# Editing a minibinder against an HTH tetR-type domain-containing protein

The target, an HTH tetR-type domain-containing protein: MARYAKEHKQVTRQRIIERAGHRFKQDGIDGSGISTLMSDAGLTNGAFYAHFESKDDLVAHVVAEQLRAQVKQYDTLRPGREGLEDFIRWYLSPEHRDNPGDGCPSAALLDEIGRCGDATKDAYTDGAKAILDELAARLAPEDPQSARSQAIGLYTMAVGTLQLSRALSDRKFSDEVLEQGIENALAFAR

The starting binder: DERDDYRTFYLAWRIQRLIRRLAADDSDDPAKLAEIERLIAELGPHARAVMERRLDAYRRRRR

The predicted pose of the binder on its target:
């Protein structure tokens, strides 16, 4: 019984984290109340405190899991230059722009994370370092450390481009920003 | 090869989300597993190999 109860509680906790990650990226952290988050997971509001100490506690776990999942997904990129170019073209695609809930946590949450507490910022810092390591390894497979600065430049360029494209009401101009961003990032990664 | 491009990376990312939701719901729904297998078959060779291993690992943990 204790093993089944622990396994059920762990599965429920993971469902809350998974649903909250999508909701936060879609609607923002401040726009997402505990009652909505628990309803997304099919739970009552009272069950929240069985799993998390506070909304801030949930946010830290969500940020950690979102970045861990993104880093793991890089395994599906082709090795070397081809995989890096696929990443750039996906990152700055209209589909990624138009579906923040299903996309990169950095582009969707960056400003809000900056206003969070230390636990959330620590989780983001650890995840961001791992992402930069993955990009550096593809920029310079034989010496990833030599590409650390380039990886920072590439990732910040990609995030900023995507964020700008999401803020524009003019669809044609937004598409132009994405297209130019791809060209700039590919040139920068050379 | 022609099937390993940014669209295959995007599809693989979607498949991983489906697997995570399946795990979060503690489900072995055969219809959902069959849909995931069908989508994995559409991936280019590199991404397919990675995602096949992940689906196999999920199944082993469940049995």
């Amino acid at each position: 019984m204790a093993r089944y109860a622990k396994e059920h509680k762990q599965v429920t906790r993971q469902r809350i984290i998974e649903r909250a990650g999508h909701r936060f990226k879609q609607d923002g952290i401040d726009g997402s109340g505990i009652s909505t988050l628990m309803s997304d997971a099919g739970l009552t509001n009272g069950a929240f405190y069985a799993h998390f100490e506070s909304k801030d506690d949930l946010v830290a776990h969500v940020v950690a899991e979102q970045l861990r999942a993104q880093v793991k997904q890089y395994d599906t990129l082709r090795p070397g230059r081809e995989g890096l170019e696929d990443f750039i073209r996906w990152y700055l695609s209209p589909e990624h722009r138009d579906n923040p809930g299903d996309g990169c946590p950095s582009a969707a949450l960056l400003d809000e994370i900056g206003r969070c507490g230390d636990a959330t910022k620590d989780a983001y810092t650890d995840g961001a370092k791992a992402i930069l390591d993955e990009l550096a390894a593809r920029l310079a497979p034989e010496d990833p450390q030599s590409a650390r600065s380039q990886a920072i430049g590439l990732y910040t360029m990609a995030v900023g481009t995507l964020q700008l494209s999401r803020a524009l009401s003019d669809r044609k101009f937004s598409d132009e920003v994405l297209e130019q961003g791809i060209e700039n990032a590919l040139a920068f990664a050379r | 090869d022609e099937r390993d491009d940014y669209r295959t990376f995007y599809l693989a990312w979607r498949i991983q989300r489906l697997i995570r939701r399946l795990a979060a719901d503690d489900s072995d729904d055969p219809a959902k597993l069959a849909e995931i297998e069908r989508l994995i078959a559409e991936l280019g060779p590199h991404a397919r190999a990675v995602m096949e291993r992940r689906l196999d690992a999920y199944r082993r943990r469940r049995r």

All structures and outcomes here are computed predictions, untested by experiment.

## 1. R to Q at position 54

The binder with R to Q at position 54 was predicted to match the starting design, which was retained. From the binder's third helix, R54 had formed a salt bridge with target D75 and hydrogen bonds to Q73 and the K72 backbone. Glutamine only rested against K72. Removing a positive charge beside that lysine, plus a new hydrogen bond from binder Q16 to target Q73, may have offset the losses.

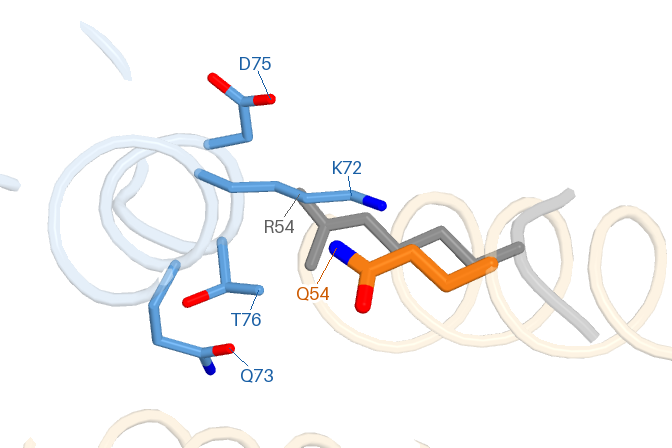
R to Q at position 54 near target K72, Q73, D75 and T76, with the old side chain gray, the new one orange and target residues blue. Dashes in these pictures mark polar contacts in a single prediction; some don't hold up in repeat predictions, and the text doesn't count them.

## 2. H to Y at position 46

With H to Y at position 46, predicted binding was probably indistinguishable from the start, and the edit was dropped. Histidine, in the third helix, had hydrogen-bonded to the backbone of target D75 and L77. Tyrosine gave up those bonds but lay along T76 through P79, apparently an even trade.

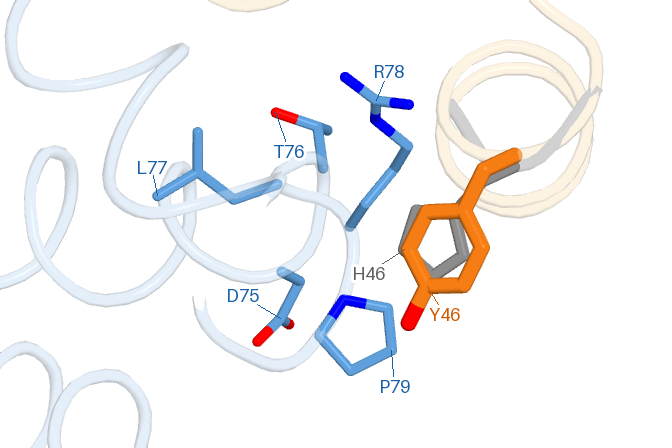
H to Y at position 46 beside target residues D75 through P79.

## 3. D to K at position 1

Incorporating D to K at position 1 was not expected to alter affinity, so aspartate stayed. This terminal residue had only grazed target R78, and lysine found no lasting partner, which probably left the charge reversal little to act on.

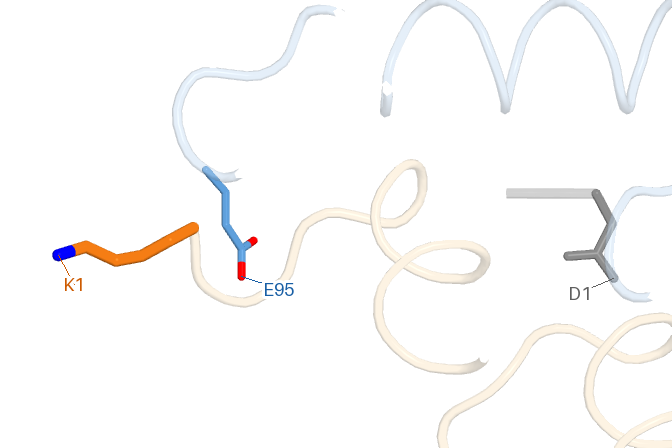
D to K at position 1 with target E95, the old binder laid onto the new pose.

## 4. Y to Q at position 10

The Y to Q variant at position 10 probably bound better, according to the prediction, and became the best design so far. Both side chains reached from the first helix to target W90 and E95. Elsewhere, binder A24 gained contact with target E18, while binder W13 stopped pressing against D102. The contacts do not clearly explain the gain, though a slimmer, flexible polar residue may fit more easily between a tryptophan and a glutamate.

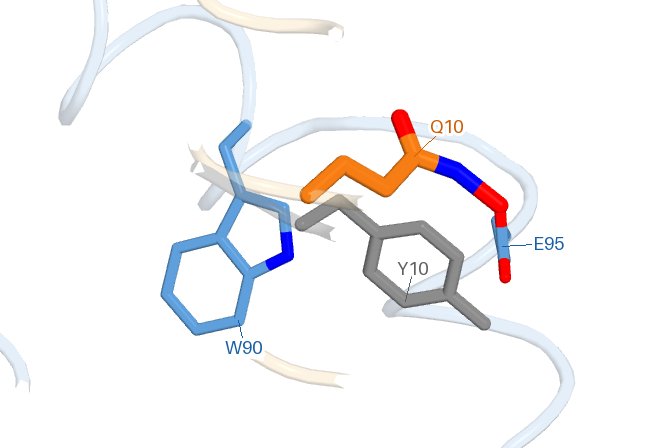
Y to Q at position 10 beside target W90 and E95.

## 5. R to K at position 14

Carrying R to K at position 14, the modelled complex appeared as stable as the best design so far, and the edit was not adopted. Neither first-helix side chain held a steady contact with the target, and the charge was conserved.

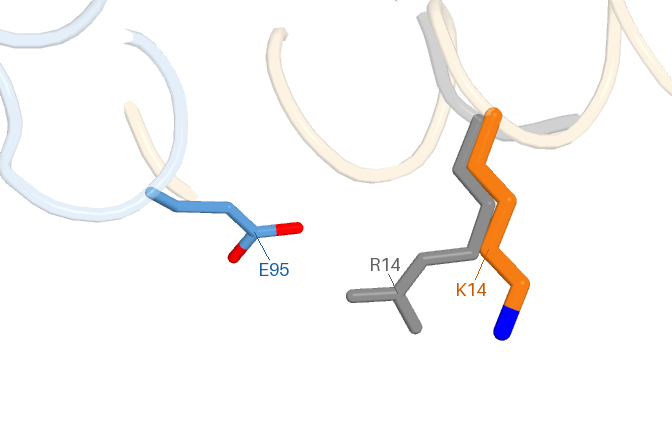
R to K at position 14, shown with target E95.

## 6. Q to G at position 16

The binder with Q to G at position 16 was predicted to outbind the best design so far by a wide margin, and replaced it. Glutamine, in the first helix, had pressed against target Q73, which glycine scarcely reached. Binder F9 also lost contact with target T76, and binder A24 with R15. Glycine usually destabilizes a helix, so the gain suggests that the glutamine had been crowding Q73, a residue also engaged by binder F9, A12 and W13.

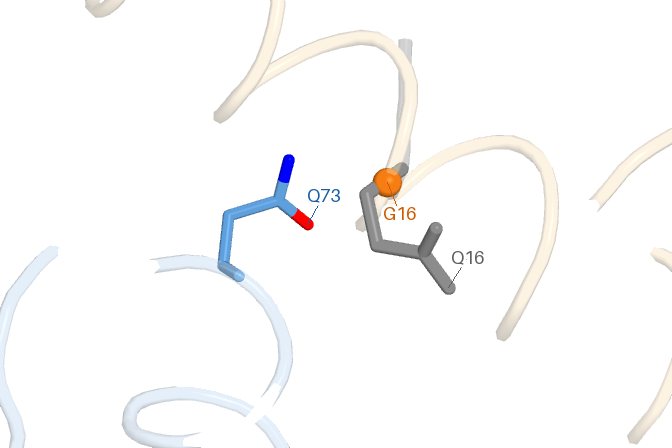
Q to G at position 16 opposite target Q73.

## 7. K to A at position 32

K to A at position 32 probably left computed binding unchanged, and was set aside. This second-helix position had no steady target contact with either residue. Binder D4 lost its hold on target R78, and binder D5 came near the like-charged target D86, at no evident cost.

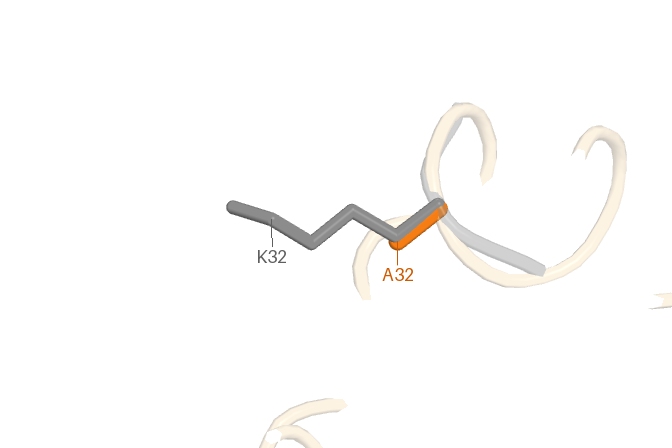
K to A at position 32, with no target residue close enough to draw.

## 8. G to D at position 16

Incorporating G to D at position 16 was predicted to reduce affinity sharply, so glycine stayed. Aspartate put a side chain back against target Q73. With both glutamine and aspartate faring far worse than glycine, lack of room is the simplest inference. Confining a charge there may have added a penalty.

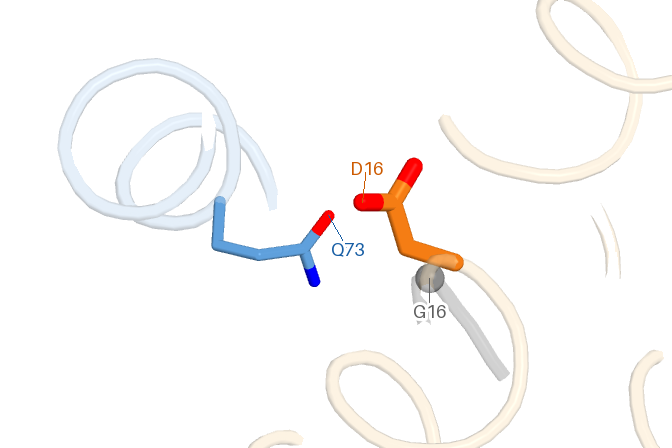
G to D at position 16 opposite target Q73.

## 9. V to Y at position 50

The V to Y variant at position 50 probably bound worse in the model, and was discarded. Tyrosine kept valine's third-helix contacts with target D75 and T76 and added a hydrogen bond to the K72 backbone. However, binder R54 lost its own bond to that backbone and its packing against K72, and binder F9 lost touch with target Y74. The large ring seems to have gained its bond by unsettling other contacts.

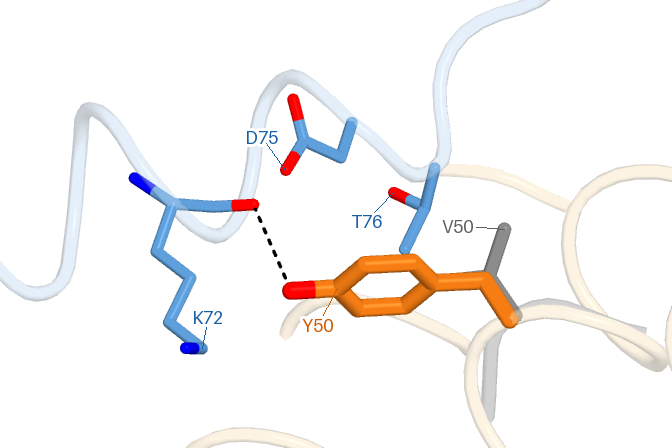
V to Y at position 50 near target K72, D75 and T76.

## 10. H to Y at position 46

Carrying H to Y at position 46, now alongside Q10 and G16, the predicted complex appeared as stable as the best design so far. Histidine was retained. The mutant again exchanged hydrogen bonds to the target's D75 and L77 backbone for broader contact along T76 through P79.

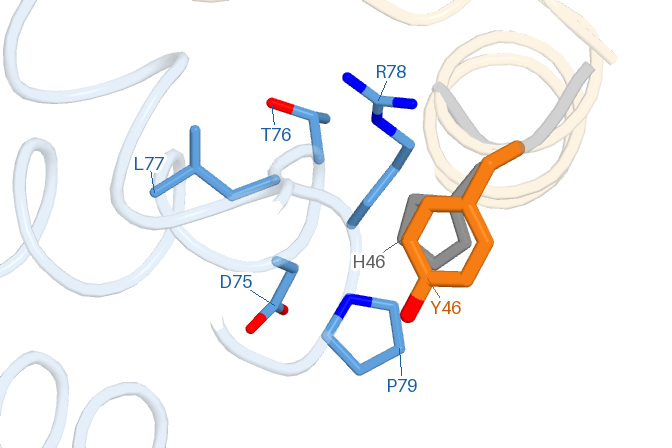
H to Y at position 46 alongside target residues D75 through P79.

## 11. D to W at position 4

The binder with D to W at position 4 was predicted to underperform the best design so far, and was dropped. In the binder's N-terminal loop, tryptophan kept the backbone hydrogen bond to target R78 but lost aspartate's packing against it. That loss is an incomplete explanation, since mutant 7 shed both contacts without penalty. A bulky hydrophobic ring may simply suit this loop poorly.

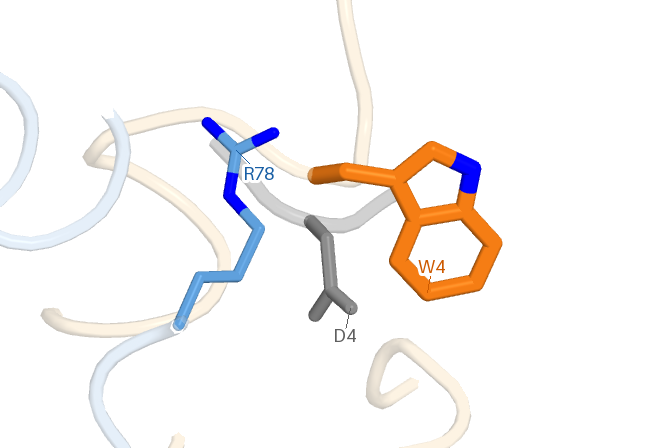
D to W at position 4 beside target R78.

## 12. D to G at position 26

For D to G at position 26, modelled binding was probably no different from the best design so far, which stood. In the loop after the first helix, aspartate had leaned against target V11. Glycine only brushed it, while binder A24 picked up target Q14. A carboxylate against a valine probably offered little to lose.

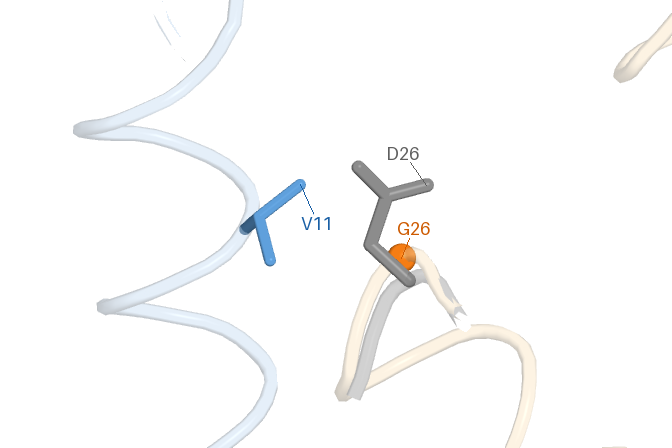
D to G at position 26 near target V11.

## 13. D to K at position 1

Incorporating D to K at position 1, this time with Q10 and G16 present, was not predicted to alter affinity, and the edit was left out. Neither residue engaged the target steadily. Binder D4 let go of target R78, again without apparent cost.

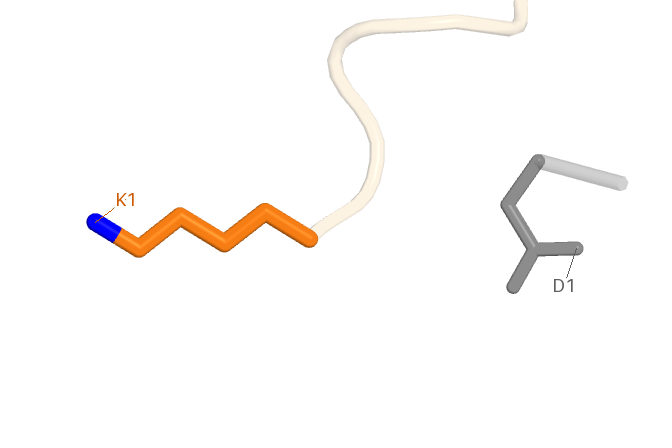
D to K at position 1, with the old binder laid onto the new pose and no target residue close enough to draw.

## 14. R to M at position 21

The R to M variant at position 21 probably bound worse, by prediction, so arginine remained. Late in the first helix, R21 had formed a salt bridge with target E18 and lain against the like-charged R19. Methionine still touched E18 but could not pair with its charge. Binder R20 formed a salt bridge to E18 instead, while binder R17 lost its packing against target D102. The substitute bridge apparently did not compensate.

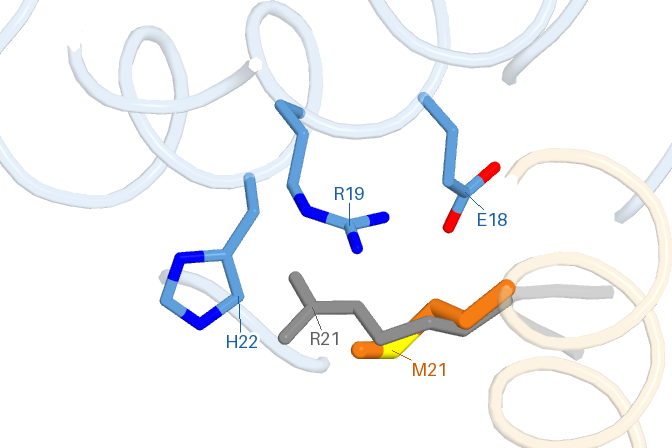
R to M at position 21 near target E18, R19 and H22.

## 15. A to G at position 47

Carrying A to G at position 47, the computed complex appeared less stable than the best design so far, and alanine was kept. Its methyl group had sat against target T76, which glycine hardly touched. The mutant probably left a small gap, and may also have loosened the third helix.

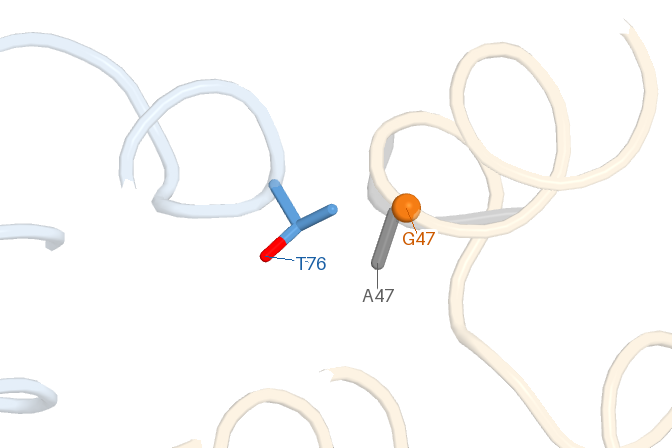
A to G at position 47 opposite target T76.

## 16. H to L at position 46

The binder with H to L at position 46 was predicted to underperform the best design so far, and was not kept. Leucine lost the hydrogen bonds to the target's D75 and L77 backbone and only skimmed D75 through P79. Binder R54 also lost its bond to target Q73. Unlike tyrosine, leucine seems to have offered too little packing in return.

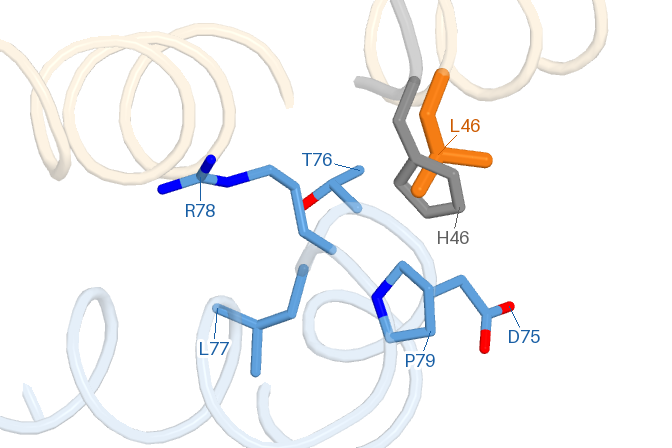
H to L at position 46 beside target residues D75 through P79.

## What this target wants from a binder

The best design overall was mutant 6, carrying Y to Q at position 10 and Q to G at position 16. It was predicted to bind far better than the start, with a confidently modelled interface.

Its sequence: DERDDYRTFQLAWRIGRLIRRLAADDSDDPAKLAEIERLIAELGPHARAVMERRLDAYRRRRR

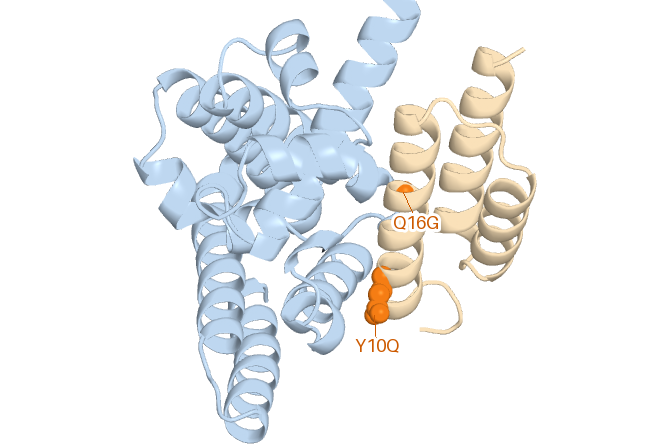
The whole final complex, with the target pale blue, the binder pale orange and side chains differing from the start as orange spheres.

The binder's first helix carried much of the modelled interface. Its aromatic Y6, F9 and W13 gathered around target W90, with F9 and W13 also meeting Q73, and binder R17 and D25 paired with target D102 and R19. None of these was edited, so their importance is inferred from contacts alone.

Along that helix, the predictions favor glutamine over tyrosine at position 10, an arginine at 21 to pair with target E18 and, above all, glycine at 16 to leave room for Q73. In the third helix, around target T76, they favor alanine at 47, compact valine at 50, and either a hydrogen-bonding histidine or a broadly packing tyrosine at 46. Positions 1, 14, 26, 32 and 54 tolerated the edits tried.

The predictions argue against glutamine or aspartate at 16, large rings at 4 or 50, methionine at 21, leucine at 46 and glycine at 47.